# Substitutions in a nanobody against a DUF2383 domain-containing protein

The target, a DUF2383 domain-containing protein from Colwelliaceae: MRFHQLKEVYQHVIDINKELTCLYEYFLANITDERTRIFVHFVIQKQTDAISYLNGLIKTESKSVLDSWLDEDIENKSINYIRTLKQQPNVTIDDVLAISADINEKINSWLMIIIDVSTNQTVKEHIQNLIELQSSKYQQLLHSAHRMADI

The starting nanobody, numbered sequentially rather than by an antibody scheme: QVQLQESGGGSVQAGGSLTLSCAASGYTISNADMGWFRQAPGKENEGVAAIYPFFGYETYADSVKGRFTISRDNAKDTVYLRMNSLKPEDTAIYYCASRRVPLTRRVQWQYWGQGTQVTVSS

The two are predicted to dock like this:
Amino acid sequence: MRFHQLKEVYQHVIDINKELTCLYEYFLANITDERTRIFVHFVIQKQTDAISYLNGLIKTESKSVLDSWLDEDIENKSINYIRTLKQQPNVTIDDVLAISADINEKINSWLMIIIDVSTNQTVKEHIQNLIELQSSKYQQLLHSAHRMADI
Amino acid sequence: QVQLQESGGGSVQAGGSLTLSCAASGYTISNADMGWFRQAPGKENEGVAAIYPFFGYETYADSVKGRFTISRDNAKDTVYLRMNSLKPEDTAIYYCASRRVPLTRRVQWQYWGQGTQVTVSS
């Protein structure tokens, strides 16, 4: 997928998170362990919160910021990769954490490439905020998973 | 303990070629951004090339495009900079740097090597 403006990067992150939500809903249909089901529900809530926040940014952020031009197009293949994971029945908390970490790394690596090639400071600052959002979301999952192990 | 060790520097005639290596220890480079930077005498540090862990993407400074090639060997935790058609302007200390996906509010390069001197004579 090719991206020309900052708004399209935001929309792509939203679309990745939607695809992850679909994946986690698929897992719920096959999970029998109650702790794992509770954890996956928490993960889905975090996906929903992130999607809602990003949609809010697109709605409220200034047009000049959202229309900021990217210097280069950089493909992202995370959605296709997520779709290949629907073959995994009955996942564990560790499996969900590993998938979440892998996708977070792929998204943030892609965003860092955009920062590295951009000459627009506004684009750099907003992309850095996206990286921090994705990283913070993963840390919340890790913390929750750790507490589940203590129960 | 993360360490980056550059090697392969030296003196070469203009138009010549040189390949730099950067070996990582205490660190797996397969999911890290790896970069080469240089500092010429009396000049600011500048980015030369970077290679990213996913999607096969590489970036180059305009001054080196078409002459330099960055590559990596994940099995050896080593990154390379092949420098062709070298010019006196390429004379600098070359530094290897590494960056993992950030977990905090900064995207700065986290680990740096000690540098290796490249000298290109007329």

All structures and binding effects here are computed, not measured, and may be mistaken.

## Tyr52Ile

Tyr52, in the binder's CDR2, rests against target Ile113 and hydrogen-bonds to Asp116. Versus the starting design, our first baseline, Tyr52Ile is predicted to bind worse. The variant has no reliable pose, so its contacts are unknown. Isoleucine lacks both the ring and the hydroxyl, and either loss could matter. Tyrosine stays.

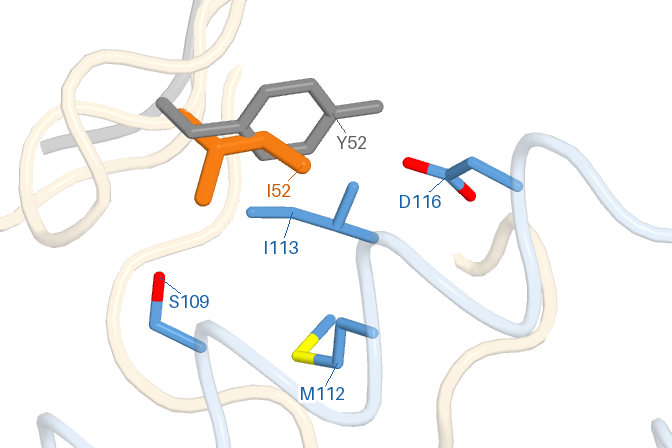
Tyr52Ile overlaid on the baseline pose near target Ile113 and Asp116, with the old side chain gray, the new one orange and target residues blue. The close-ups each come from a single predicted structure, whose polar contacts are dashed; only those that persist from model to model count as bonds in the text.

## Thr59Leu

Thr59, also in CDR2, touches Val117 on a target helix. Introducing Thr59Leu is expected to raise binding. Leucine keeps that contact and reaches Asp116 too, and its longer, nonpolar side chain probably covers the valine better. Leu59 joins the baseline.

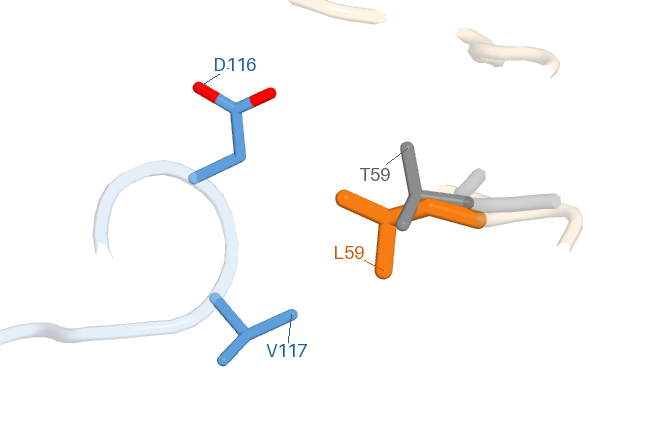
Thr59Leu beside target Asp116 and Val117.

## Arg105Pro

The binder's Arg105, in CDR3, lies against target Glu132. With Arg105Pro, affinity will probably stay about the same. Proline touches Ile131 as well as Glu132, and binder Leu103 meets target Ala101, but these additions bring no evident benefit. The baseline is unchanged.

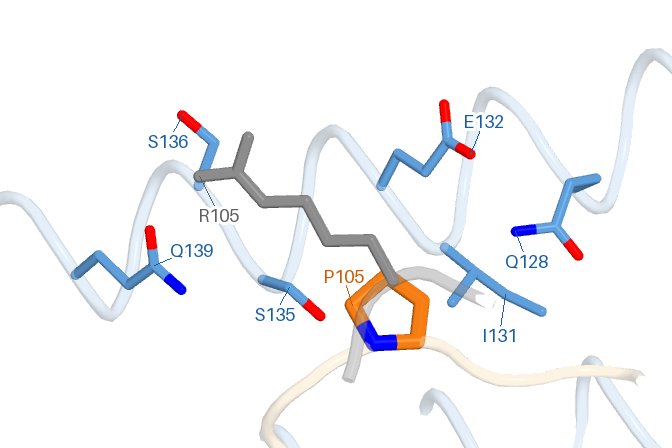
Arg105Pro near target Ile131 and Glu132.

## Arg105Leu

Here the same arginine beside target Glu132 becomes leucine. The short forecast for Arg105Leu: little or no change in binding. Leucine also touches Glu132. Since both uncharged replacements are tolerated, the positive charge seems to contribute little, despite the acid nearby. Arginine is retained.

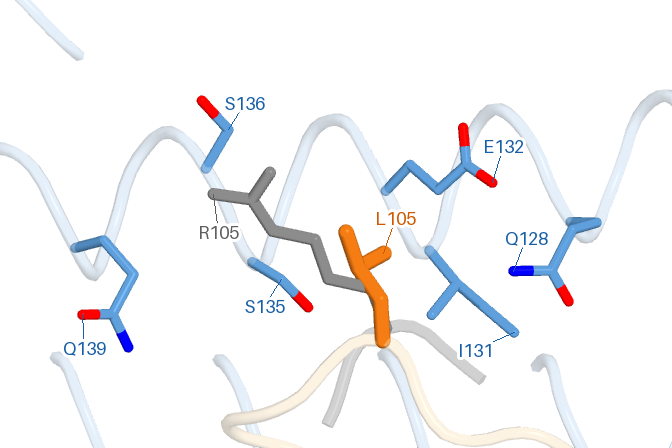
Arg105Leu near target Ile131 and Glu132.

## Pro53Thr and Val101Arg

Pro53 in CDR2 only grazes target Ser109, while Val101 in CDR3 contacts target Asn108. Together, Pro53Thr and Val101Arg render the binder more potent in the prediction.

Thr53 hydrogen-bonds to target Glu105 and Ser109, and Arg101 lies against Met112. Binder Phe54 trades its contact with Glu105 for target Ile74, Trp110 and a backbone hydrogen bond to Ser109, while Leu59 lets go of Asp116. A better-seated CDR2 may explain the gain, but neither substitution can take the credit alone. Both are carried forward.

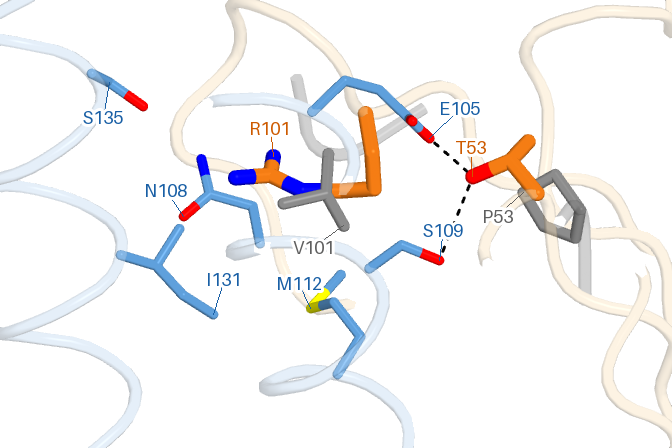
Pro53Thr and Val101Arg near target Glu105, Asn108, Ser109 and Met112.

## Tyr52Leu and Val107Gln

Tyr52 still engages target Ile113 and Asp116, and Val107 in CDR3 sits against target Met112, Ile115 and Gln128. Versus the baseline, Tyr52Leu with Val107Gln is predicted to bind far worse. No dependable pose emerges. Losing the tyrosine is a plausible cause, given Tyr52Ile, but placing a polar amide on a largely nonpolar patch could also hurt. Neither is kept.

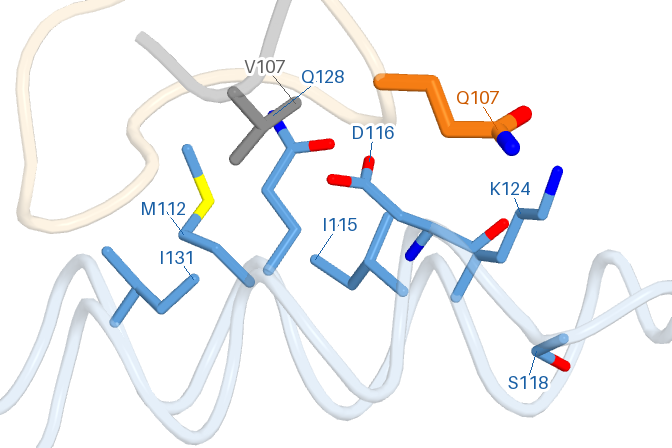
Val107Gln overlaid on the baseline pose near target Met112, Ile115 and Gln128.

## Val107Trp

The valine facing target Met112, Ile115 and Gln128 now changes alone. Introducing Val107Trp is expected to strengthen binding. Tryptophan gives up Met112 but keeps Ile115 and Gln128, and extends to Lys124 and Glu125. Its broad ring probably buries more surface, since even charged side chains have hydrocarbon stems to lie against. Trp107 enters the baseline.

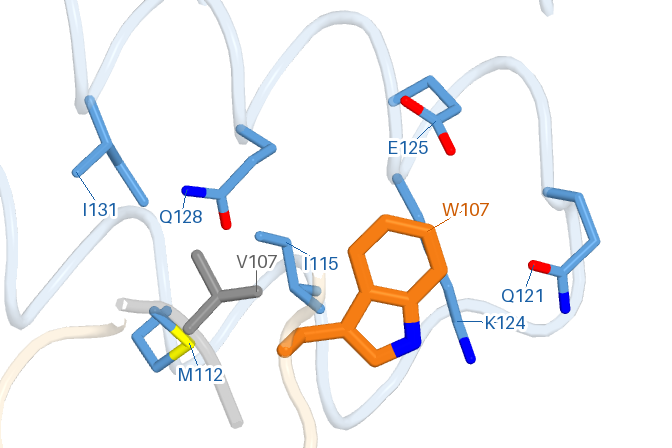
Val107Trp among target Ile115, Lys124, Glu125 and Gln128.

## Tyr57Phe

Tyr57 in CDR2 rests on target Ile74 and Ile113. With Tyr57Phe, affinity will probably hold steady. Phenylalanine keeps both contacts and adds Leu70, in a target loop. The ring appears to do the work on this hydrophobic surface, with the hydroxyl dispensable. The baseline keeps tyrosine.

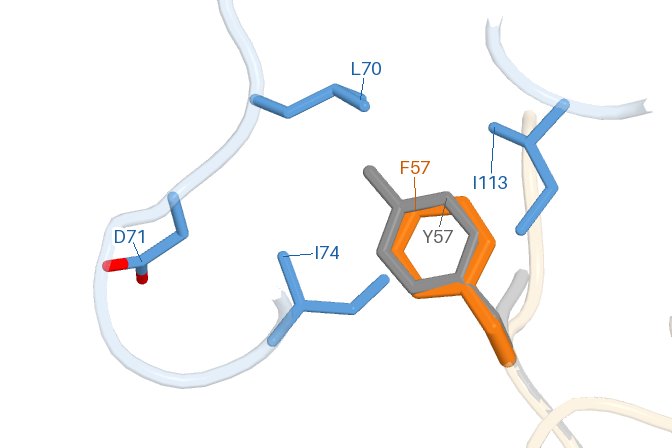
Tyr57Phe near target Leu70, Ile74 and Ile113.

## Phe55Tyr and Pro102Leu

Phe55 in CDR2 now lies among target Lys77, Ser78, Tyr81 and Lys106, whereas Pro102 in CDR3 has no persistent target contact. In brief, Phe55Tyr with Pro102Leu likely means far worse binding.

Tyr55 retains only the lysines, and Leu102 finds no steady partner. The binder also loses the hydrogen bonds from Thr53 to target Glu105 and from Phe54 to Ser109, along with Trp107's contact with Lys124. The added hydroxyl may fit poorly, or the proline may be needed to shape CDR3. Both substitutions are dropped.

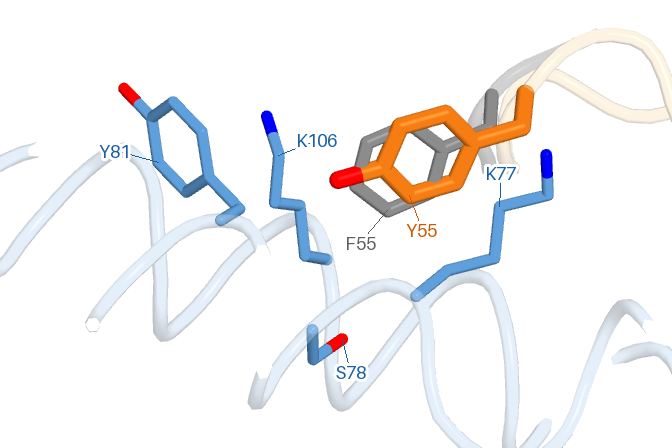
Phe55Tyr near target Lys77, Ser78, Tyr81 and Lys106.

## Thr53Pro and Phe54Leu

Binder Thr53 hydrogen-bonds to target Glu105 and Ser109. Its neighbor Phe54 contacts target Ile74, Lys106, Ser109, Trp110 and Ile113, with a backbone hydrogen bond to Ser109. Thr53Pro with Phe54Leu leaves the binder's predicted potency about the same.

Leucine preserves the phenylalanine's contacts, and binder Phe55 gains target Ile74. Proline merely brushes Ser109, so the threonine's hydrogen bonds appear dispensable in this combination. The baseline stands.

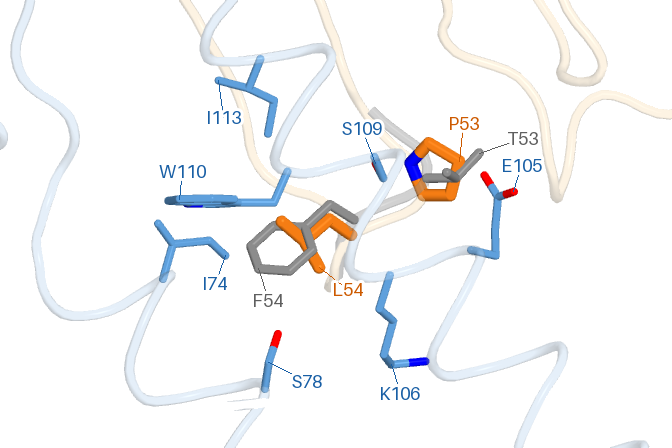
Thr53Pro and Phe54Leu near target Ile74, Glu105, Ser109 and Trp110.

## Leu59Asn and Arg101Trp

Binder Leu59 covers target Val117, and Arg101 forms a salt bridge with target Glu105 in the current baseline. Versus that design, Leu59Asn with Arg101Trp is predicted to bind far worse.

Asparagine scarcely reaches Val117. Tryptophan spreads over target Glu105, Asn108, Ser109, Met112 and Ile131 but cannot form a salt bridge. Binder Thr53 loses its bond to Glu105, and Phe54 shifts from target Ile74 to Glu75 and Asn76. The wider contact evidently does not make up for the losses, though the blame cannot be divided. Neither substitution is kept.

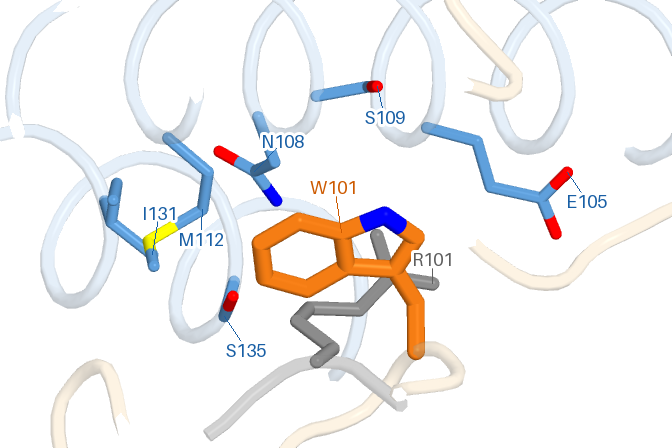
Arg101Trp near target Glu105, Asn108, Ser109, Met112 and Ile131.

## Leu59Ile

The binder's leucine against target Val117 is exchanged for its isomer. Introducing Leu59Ile is expected to lower binding sharply. Isoleucine still touches Val117, while binder Thr53 loses its hydrogen bond to target Glu105 and Arg101 gains packing against that glutamate. These changes hardly explain so large a drop. Isoleucine, like the original threonine, branches at the beta carbon, a shape that may suit this site poorly. Leucine stays.

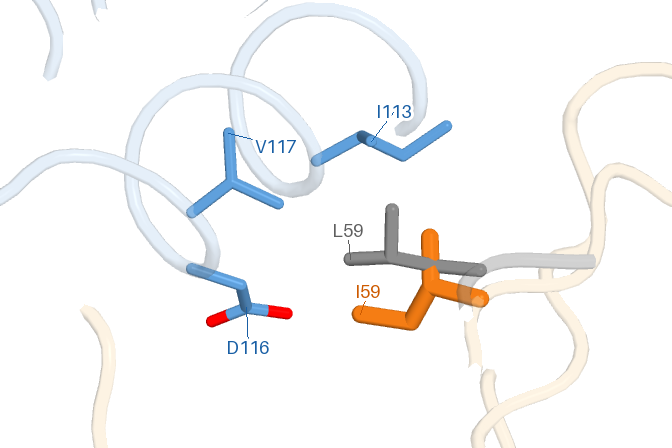
Leu59Ile near target Ile113, Asp116 and Val117.

## Phe54Ile and Pro102Ala

Binder Phe54 fills the space among target Ile74, Lys106, Ser109, Trp110 and Ile113, while Pro102 has no lasting partner. With Phe54Ile and Pro102Ala together, affinity will probably fall steeply.

Ile54 keeps the backbone bond to Ser109 but misses Ile113, and Ala102 makes no steady contact. Binder Arg106 gains a salt bridge with target Glu125, and Thr53 loses its bond to Glu105. Both variants that replace Pro102 fare badly, hinting at a structural role, although each carries another substitution. The baseline is retained.

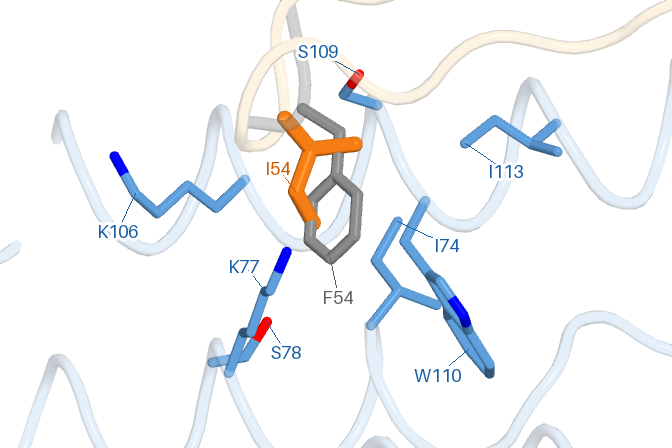
Phe54Ile near target Ile74, Lys106, Trp110 and Ile113.

## Phe54Trp

The binder's phenylalanine beside target Ile74, Trp110 and Ile113 becomes a larger aromatic. The short forecast for Phe54Trp: much the same binding. Tryptophan keeps the existing contacts, reaches target Lys77 and hydrogen-bonds to Ser78. The site seems to have room for the larger ring without rewarding it. Phenylalanine remains.

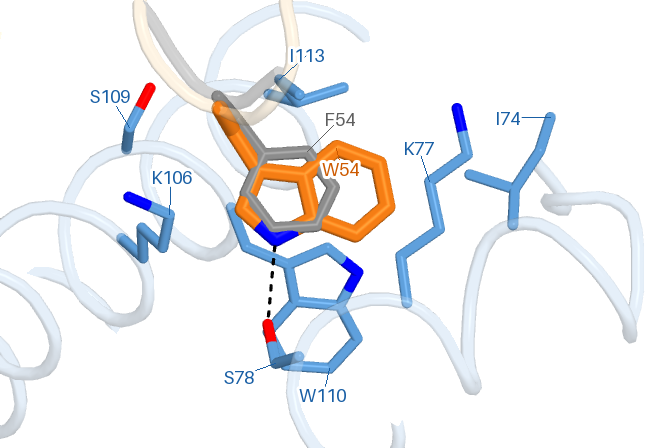
Phe54Trp near target Ile74, Lys77, Ser78 and Trp110.

## Thr104Gln

Thr104 in CDR3 makes no sustained contact with the target. Thr104Gln renders the binder neither more nor less potent in the model. Glutamine finds no steady partner either, as might be expected of a polar exchange away from the interface. The baseline is unchanged.

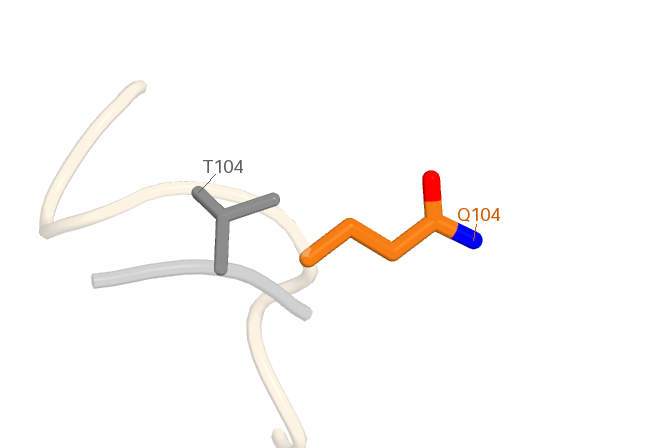
Thr104Gln, with no target residue close enough to be drawn.

## Phe54Leu

Binder Phe54, against target Ile74, Lys106, Ser109, Trp110 and Ile113, again becomes leucine, this time with Thr53 in place. Versus the baseline, Phe54Leu is predicted to bind worse. Leucine keeps the same partners, but Thr53 loses its hydrogen bond to target Glu105. That bond is also absent from the neutral variant pairing Leu54 with Pro53, so its loss is an incomplete explanation. The need for a ring at position 54 may depend on the neighboring residue. Phe54 stays.

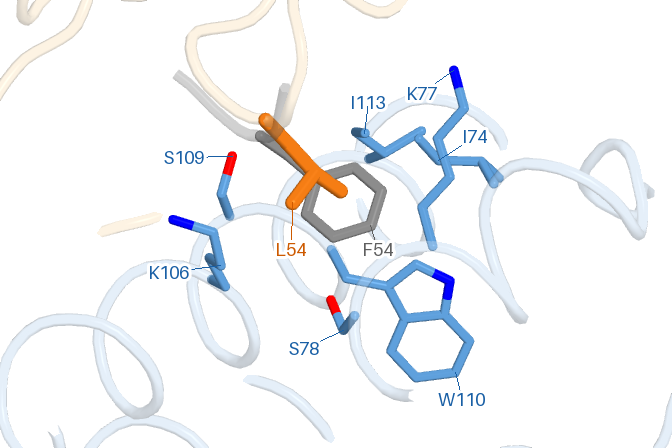
Phe54Leu near target Ile74, Ser109, Trp110 and Ile113.

## Arg101Lys

Binder Arg101 forms the salt bridge with target Glu105. Introducing Arg101Lys is expected to weaken binding. Lysine touches the glutamate but no longer bridges to it. Positive charge alone seems insufficient, and arginine's longer reach and flat guanidinium group probably suit the carboxylate better. Arginine is kept.

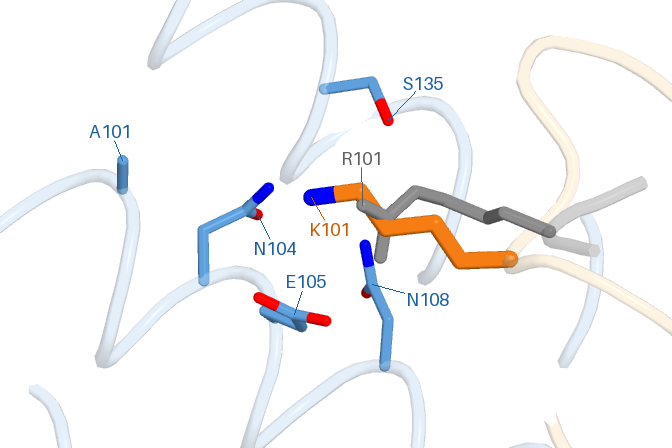
Arg101Lys near target Glu105 and Asn108.

## Asp33Asn

Asp33 in CDR1 makes only glancing contact with target Ser109 and Met112. With Asp33Asn, affinity will probably decrease. Asparagine gains a hydrogen bond to Ser109, so the contacts do not account for the result. The negative charge may serve some purpose within the binder itself. Aspartate stays.

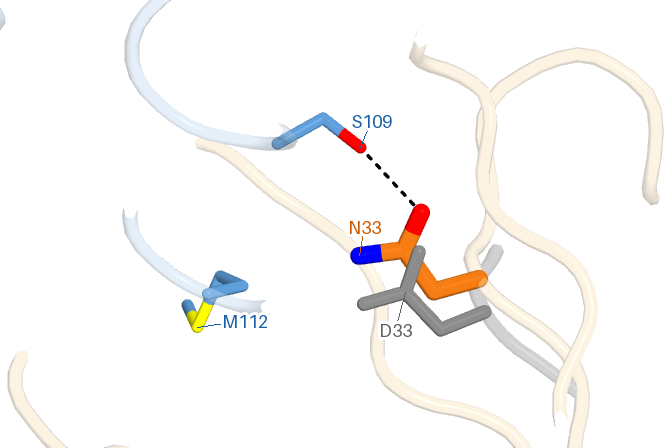
Asp33Asn near target Ser109 and Met112.

## The final design

The best design carries Pro53Thr, Thr59Leu, Val101Arg and Val107Trp. It is predicted to bind far better than the starting nanobody, with a confidently modelled interface.

Its sequence: QVQLQESGGGSVQAGGSLTLSCAASGYTISNADMGWFRQAPGKENEGVAAIYTFFGYELYADSVKGRFTISRDNAKDTVYLRMNSLKPEDTAIYYCASRRRPLTRRWQWQYWGQGTQVTVSS

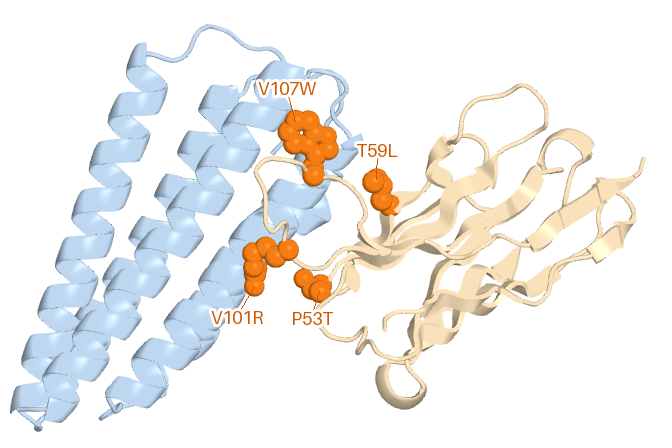
The final complex, with the target pale blue, the binder pale orange and the side chains that differ from the start as orange spheres.

## What this target wants from a binder

The predictions favor hydrophobic cover over the target's helices, supplied largely by CDR2. Binder Tyr52 provides a ring for target Ile113 and a hydroxyl for Asp116. Position 54 suits phenylalanine or tryptophan beside target Ile74 and Trp110, and Phe55 lies against Lys77, Ser78, Tyr81 and Lys106. Position 57 accepts tyrosine or phenylalanine, while position 59 prefers leucine against target Val117. Thr53 offers hydrogen bonds to Glu105 and Ser109, though its separate value is unproven.

In CDR3, they favor tryptophan at position 107, spanning target Ile115, Lys124, Glu125 and Gln128, and arginine at 101, paired with target Glu105. Arg99, never varied, bridges to Asp116 and touches Met112. Binder positions 104 and 105 tolerate the replacements tried.

The predictions argue against aliphatic residues at binder position 52, or at 54 alongside Thr53, and against Ile59, Lys101 and Asn33. Tyr55, Asn59, Trp101, Gln107 and replacements of Pro102 are suspect, but appear only in paired substitutions. Added contacts alone are a poor guide, and even a conservative exchange can cost predicted affinity when it alters a side chain's shape or reach.